How do you grip a surface that is both greasy and positively charged? Our target, the protein component of ribonuclease P from a gammaproteobacterium, sets aromatic and aliphatic side chains among arginines and lysines, so a binder must bury carbon without stranding charges. Our binder is a nanobody, numbered sequentially along its chain. All structures here are computed, and so is every verdict on whether binding rises, falls or holds.

Here is the target: MVAEWSFPRTRKLRKPDEFGRVYRDNQHRVRGQYFTVLAFSRFREVDNNCAGDTIRQSIGVTRLGVVVSKKVSKLAVQRNRIKRLIRESFRHQDFLPKGVDFVVIAKPKASQASNEQLVKELTDLWKKVHRRCATYSSP

And the starting nanobody: EVKLVESGGGLVQPGGSLRLSCAASGSIDDLIRMGWYRQTPGKQRDLVADIFDDIGAYYGDSVKGRFTISRDNTKNTVYLQMNSLKPEDTAVYYCYGNDYDIPRYWGQGTQVTVSS

This is the structural model for those sequences.
Amino acid sequence: MVAEWSFPRTRKLRKPDEFGRVYRDNQHRVRGQYFTVLAFSRFREVDNNCAGDTIRQSIGVTRLGVVVSKKVSKLAVQRNRIKRLIRESFRHQDFLPKGVDFVVIAKPKASQASNEQLVKELTDLWKKVHRRCATYSSP
Amino acid sequence: EVKLVESGGGLVQPGGSLRLSCAASGSIDDLIRMGWYRQTPGKQRDLVADIFDDIGAYYGDSVKGRFTISRDNTKNTVYLQMNSLKPEDTAVYYCYGNDYDIPRYWGQGTQVTVSS
């Protein structure tokens, strides 16, 4: 018997329309001094058999988009440092909901912050957004 | 805070062109996304086009190939060049923007009317 993944691996958002959907239609948004995290839960409505009710069911794998613009730093090495910290903080989350597109947006102040400061805030933001997504995705 | 002001709307014949402008003021260095929605009476706002800092531009299917969005950071302005206009393009066009804290800023709207 093949073991199933209990926690699907992250996929990367790449196209403008994928980012745009999260910006336009996110259900949850958490903010810090250095980052904003947006969450868009993907659902489809399914009929509840003969009861006539509808329920929502999360679909697909959870994905991550990372936005670190040149306004944060003109130095590519600095932008890549921040991107790496975001991705690593996401990988360390134990309880990612299924079917969510996350976008993490760095603010200019992030360029002046230490790795410790950035990771601490990211950890706090992931906890906040996960709580909101878990509540929202529970029909 | 950010303030958005649209201009450039008006009356135009089918097949004509208009250029809309949206000037941003306030904390504009924080704007990472700017764009345009449009709305006809009794309907929800439809995405026309937007432009993300460092990601690129997106266009709604009904305007792809006819409209072009661009951004001039020196004037803190986003433009919508609308070519080959059709009566179906008649709407109020709203500029919008998001910053890093992701409040959604909206302009007051500008009327575009395409009629013979």

In each round we alter the best design so far and compare against it. Substituted residues are always the binder's, and the residues they touch are the target's.

We begin in CDR2 with p.Gly56Ile, where glycine makes no lasting contact. There is reason to expect that this makes binding much weaker. No reliable pose emerges; perhaps the loop, in its present surroundings, cannot accommodate a branched side chain.

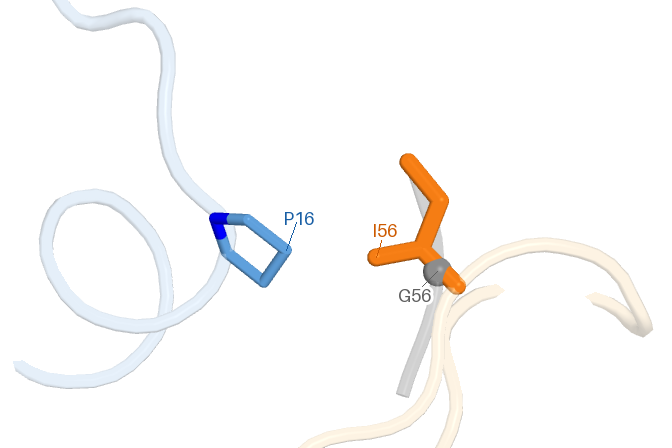
p.Gly56Ile, overlaid on the earlier pose near Pro16, with the old side chain gray, the new one orange and target residues blue. Throughout, dashed lines are the polar contacts of just the one model drawn; the text counts only contacts that most of the models share.

Next come p.Ile32Trp and p.Ile55Trp. Ile32, in CDR1, rests against target Tyr23 and Ile105, and Ile55, in CDR2, against Pro16 and Phe19. This binder is predicted to bind far less avidly. Its placement is uncertain, and either bulky indole could be crowding the interface.

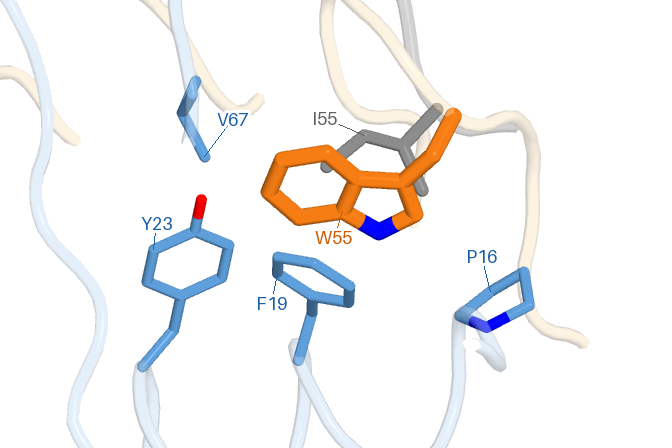
p.Ile55Trp with target Pro16, Phe19, Tyr23 and Val67.

Now to CDR3 and p.Tyr100Leu. The tyrosine hydrogen-bonds to Ser69 and, through its backbone, to Thr36, while lying against Ala106, Lys107 and Pro108. Modelled with the target, the variant seems a weaker binder. It has no dependable pose, possibly because leucine offers neither a flat ring nor a hydroxyl.

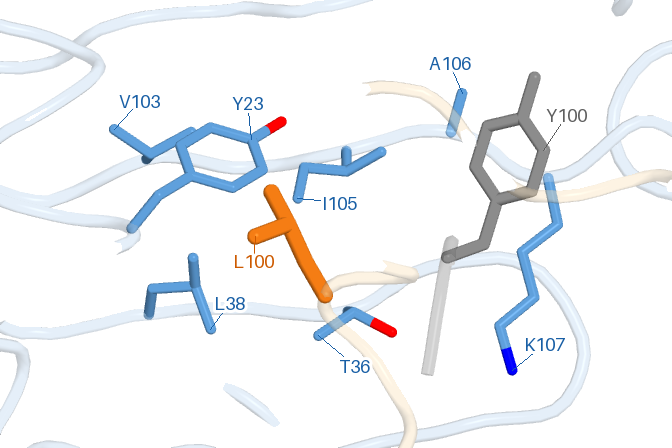
p.Tyr100Leu, overlaid on the earlier pose, with target Thr36, Ile105, Ala106 and Lys107.

The next round pairs p.Leu31Ser with p.Asp54Arg. Leu31 only grazes Lys71, while Asp54 touches Ser69 and hydrogen-bonds to the Lys70 backbone. Predicted affinity decreases sharply. The complex is unresolved; arginine beside target lysines is a plausible culprit, though we cannot separate the two changes.

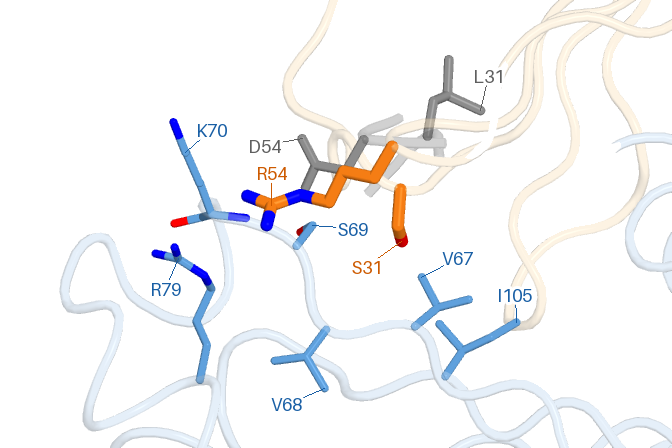
p.Asp54Arg and p.Leu31Ser with target Ser69, Lys70 and Arg79.

With p.Phe52Asn we replace a CDR2 ring lying on the target helix at Phe19, Gly20 and Tyr23. The variant is predicted to bind far less avidly. No convincing pose remains, suggesting that a small polar amide covers this nonpolar patch poorly.

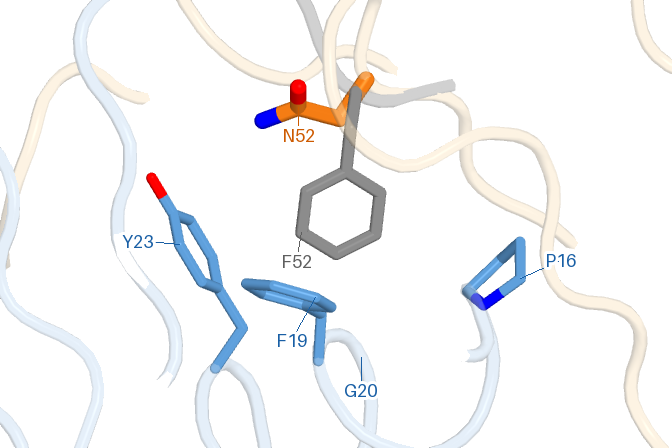
p.Phe52Asn with target Phe19, Gly20 and Tyr23.

Consider p.Ala57Arg with p.Asp101Glu. Ala57 brushes Pro16; Asp101, in CDR3, forms a salt bridge with Lys107, leans on Arg31 and hydrogen-bonds to it through the backbone. We expect the pair to weaken binding. Without a trustworthy pose, we can suspect either the added positive charge or the longer acid.

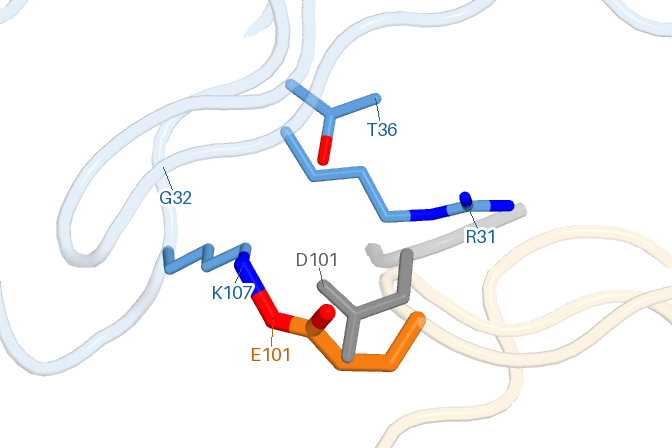
p.Asp101Glu with target Arg31, Thr36 and Lys107.

Then we have p.Asp53Phe and p.Ile102Met. Asp53, in CDR2, hardly reaches Ser69, whereas Ile102, in CDR3, nestles among Tyr23, Arg29, Leu38 and Ile105. In the model, this binder should bind more avidly. Phe53 now rests on Ser69, and Met102 keeps all four neighbours. Added nonpolar surface or methionine's flexibility may help, and we carry both substitutions forward.

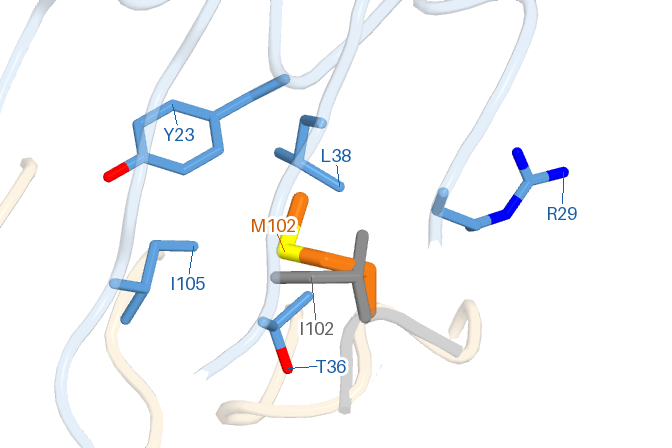
p.Ile102Met with target Tyr23, Arg29, Leu38 and Ile105.

The substitution p.Tyr100Phe removes a single hydroxyl. Here the tyrosine lies along Ile105 to Pro108, with its backbone bonded to Thr36. The modelled variant appears a much weaker binder. It has no settled pose, so the hydroxyl seems to matter, although the current contacts show no bond from it that would explain why.

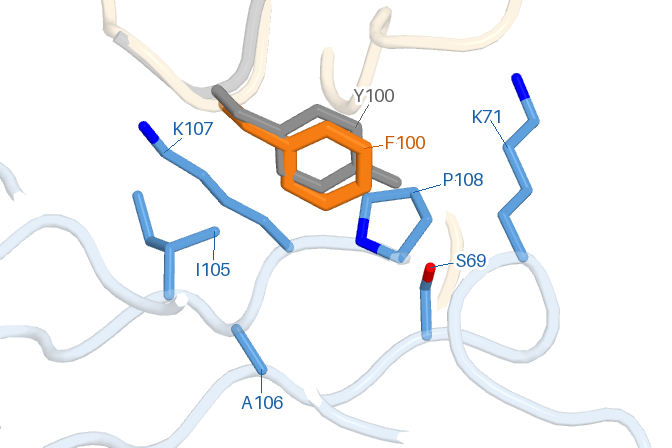
p.Tyr100Phe with target Ser69, Ile105, Lys107 and Pro108.

Next, p.Ile55Gly accompanies p.Met102Ile. Ile55 covers Pro16 and Phe19, and Met102 touches Tyr23, Arg29, Leu38 and Ile105. Computed affinity drops steeply. The pose is lost, and since Ile102 served in the starting design, suspicion leans toward stripping the side chain from position 55, without proof.

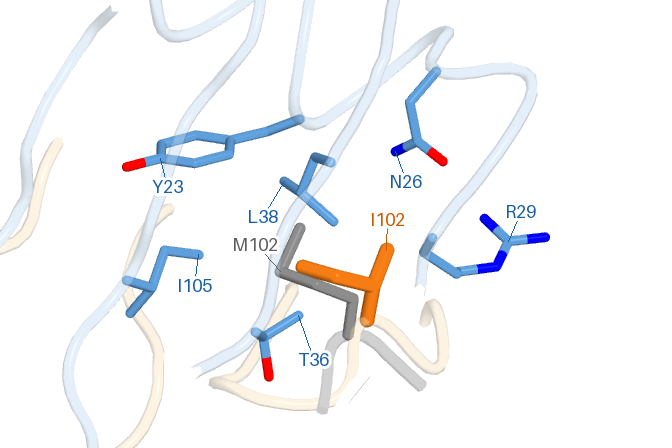
p.Met102Ile with target Tyr23, Arg29, Leu38 and Ile105.

What about p.Asp101Ser? The aspartate pairs with Lys107, contacts Arg31 and now also hydrogen-bonds to Thr36. The variant is likely, by prediction, to bind far less avidly. It cannot be placed reliably, probably because a short, neutral serine cannot replace the salt bridge.

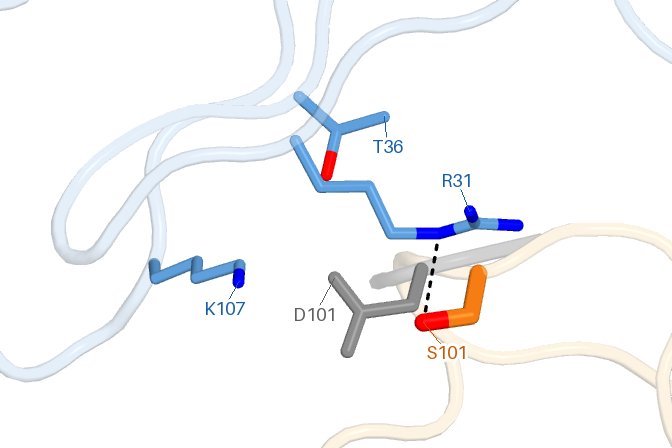
p.Asp101Ser with target Arg31, Thr36 and Lys107.

Further along CDR3, p.Pro103Asp replaces a proline with no persistent target contact. There is reason to expect stronger binding. Asp103 forms salt bridges with both Arg29 and Arg31, and Asp101 shifts its backbone hydrogen bond from Arg31 to Arg29. Asp54 and Tyr100 also regain contact with Ser69. One carboxylate serving two arginines plausibly explains the gain, and we keep it.

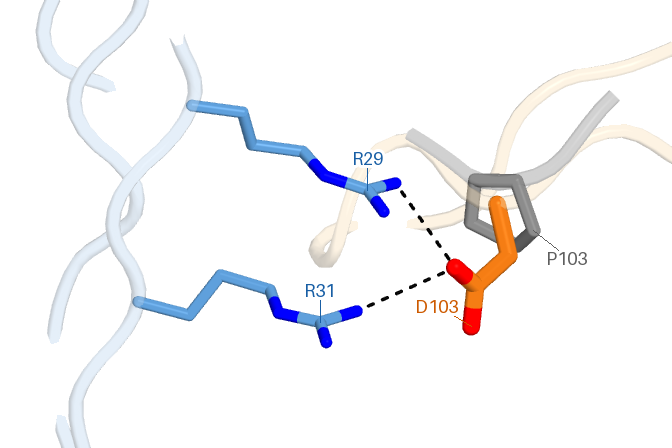
p.Pro103Asp with target Arg29 and Arg31.

Now we combine p.Phe52Leu and p.Asp101Ile. Phe52 lies on Gly20 and Tyr23; Asp101 engages Arg29, Arg31 and Lys107. This binder is expected to bind much less avidly than the best design so far. Leu52 touches Phe19 and Tyr23, and Ile101 rests against Arg31 and Lys107, but the Lys107 salt bridge is gone, as is Asp103's bridge to Arg29. Lost charge pairing is the likelier cause, though leucine may contribute.

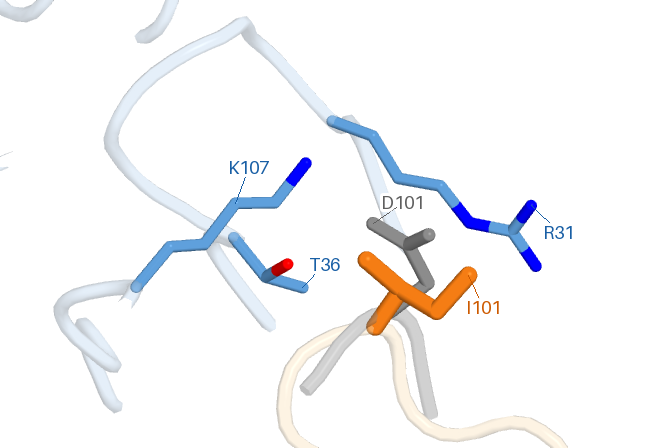
p.Asp101Ile with target Arg31, Thr36 and Lys107.

On its own, p.Phe52Ile replaces that same ring over Gly20 and Tyr23. Modelled in the complex, it seems a stronger binder. Ile52 touches only Tyr23, and binder residues Leu47, Tyr58 and Tyr100 each lose a contact, so the contacts do not explain the gain. A compact, branched hydrophobe may simply fit better. It stays.

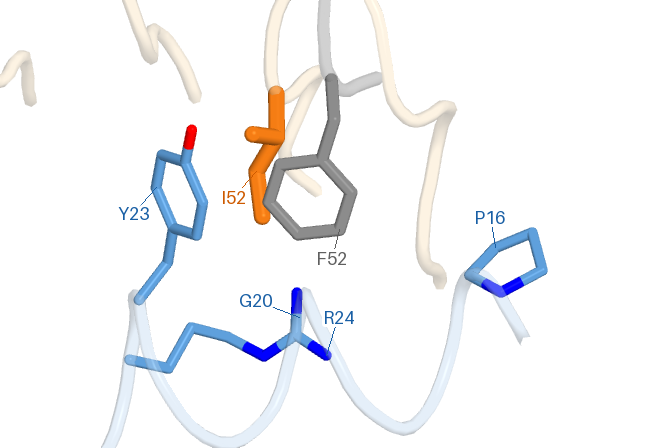
p.Phe52Ile with target Gly20, Tyr23 and Arg24.

We turn to p.Asp54Phe with p.Asn98Asp. Asp54 sits against Ser69, while Asn98, in CDR3, has no regular partner. Predicted affinity decreases greatly. Phe54 still touches Ser69, Asp98 finds nothing, and binder Asp50 loses its salt bridge to target Arg24. That loss may outweigh Tyr100's recovered hydrogen bond to Ser69.

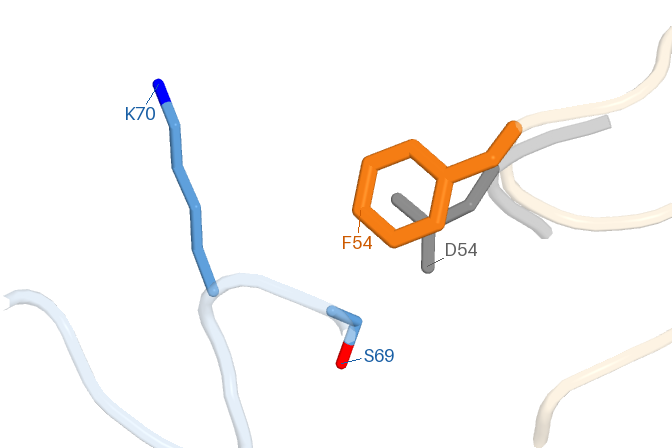
p.Asp54Phe with target Ser69 and Lys70.

Here, four substitutions arrive together: p.Ile52His, p.Tyr100Asp, p.Met102Phe and p.Asp103Glu. Ile52 touches Tyr23; Tyr100 contacts Thr36, Ile105, Lys107 and Pro108; Met102 meets Tyr23, Leu38 and Arg29; and Asp103 bridges both arginines. The variant is predicted to bind far less avidly. His52 and Phe102 keep those partners, but Asp100 gives up Ile105 and Pro108, Glu103 pairs only with Arg31, and Asp50 again releases Arg24. Any of these could share the blame.

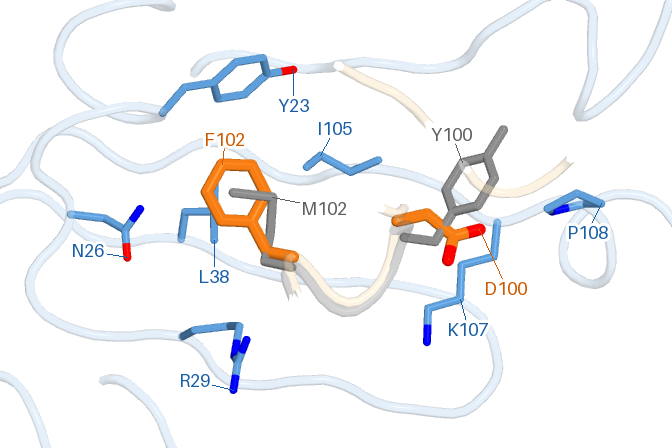
p.Met102Phe and p.Tyr100Asp with target Tyr23, Arg29, Leu38, Lys107 and Pro108.

Now take p.Asp54Phe alone, replacing the aspartate against Ser69. There is reason to expect weaker binding. The ring touches Ser69 and Lys71, and Met102 gains Ile105, yet an acid probably suits this lysine-rich stretch better. The drop is smaller than with p.Asn98Asp alongside, suggesting that Asp98 is also a liability in that combination.

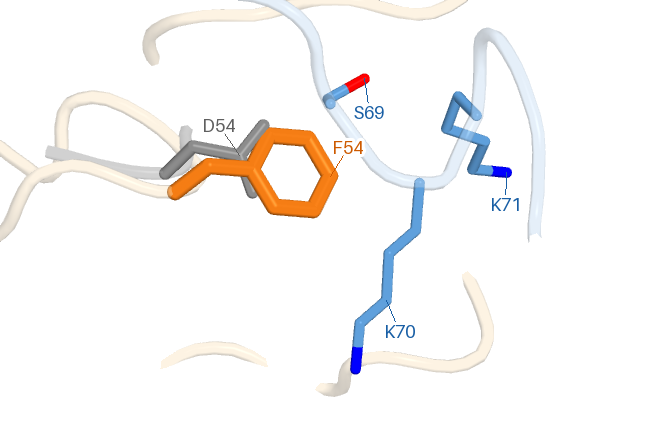
p.Asp54Phe with target Ser69, Lys70 and Lys71.

Another round brings p.Leu31Phe, p.Arg33Gly, p.Gly56Ile and p.Asn98Asp. Of the old residues, only Arg33 has a steady contact, against the like-charged target Arg24. By the calculations, this binder should bind more avidly than the best design so far. Phe31 has no steady partner and Gly33 just skims Tyr23, but Asp98 now rests on Tyr23 and hydrogen-bonds to it. Ile56 takes over Pro16 and Phe19 from Ile55, while Phe53 gains Phe19, Tyr23 and Val67, and Ile32 leaves Tyr23.

Notice that two of these substitutions appeared earlier in losing designs. Removing Arg33 may relieve repulsion and make room for this repacking, but no variant isolates it, and Ile56 also meets a CDR2 that has changed since its first outing. We keep all four.

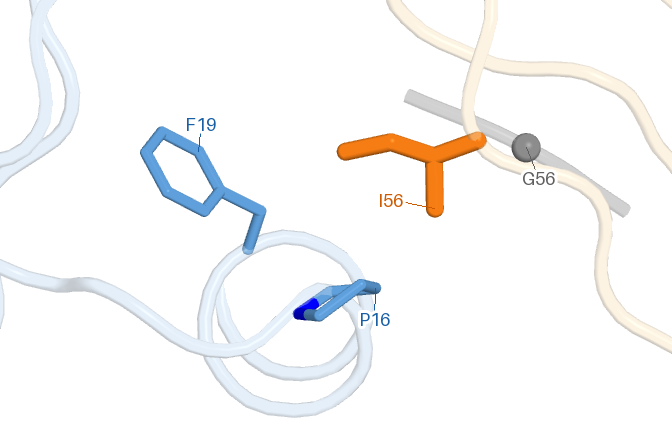
p.Gly56Ile with target Pro16 and Phe19.

That gives us the best design overall, with a confidently modelled interface and much stronger predicted binding than the start: EVKLVESGGGLVQPGGSLRLSCAASGSIDDFIGMGWYRQTPGKQRDLVADIIFDIIAYYGDSVKGRFTISRDNTKNTVYLQMNSLKPEDTAVYYCYGDDYDMDRYWGQGTQVTVSS

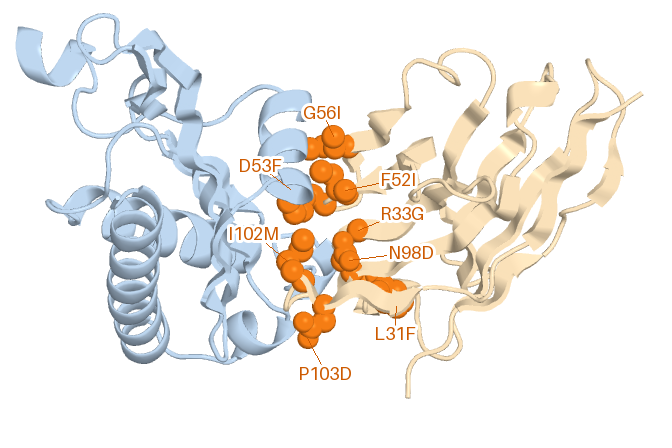
The final complex, with the target pale blue, the binder pale orange and the side chains that differ from the start as orange spheres.

So what does this target want? The predictions favor a nonpolar centre. On the binder, Ile52 covers target Tyr23, Phe53 spreads across Phe19, Tyr23, Val67, Val103 and Ile105, and Ile56 covers Pro16 and Phe19. From CDR3, Met102 fits among Tyr23, Arg29, Leu38 and Ile105, while position 100 prefers tyrosine, hydroxyl included, near Ser69 and Pro108.

Around that centre, they favor aspartates. Binder Asp101 pairs with target Lys107, Asp103 with Arg29 and Arg31, Asp50 with Arg24, and Asp29 with Lys71, while Asp54 hydrogen-bonds to Ser69. Ile56 and Asp98 are supported only as a package with Phe31 and Gly33.

The predictions argue against asparagine at 52, phenylalanine at 54, leucine or phenylalanine at 100, and losing the charge at 101. More tentatively, since these came with other changes, they discourage new arginines in CDR2, tryptophans at 32 and 55, and lengthening the CDR3 aspartates to glutamate.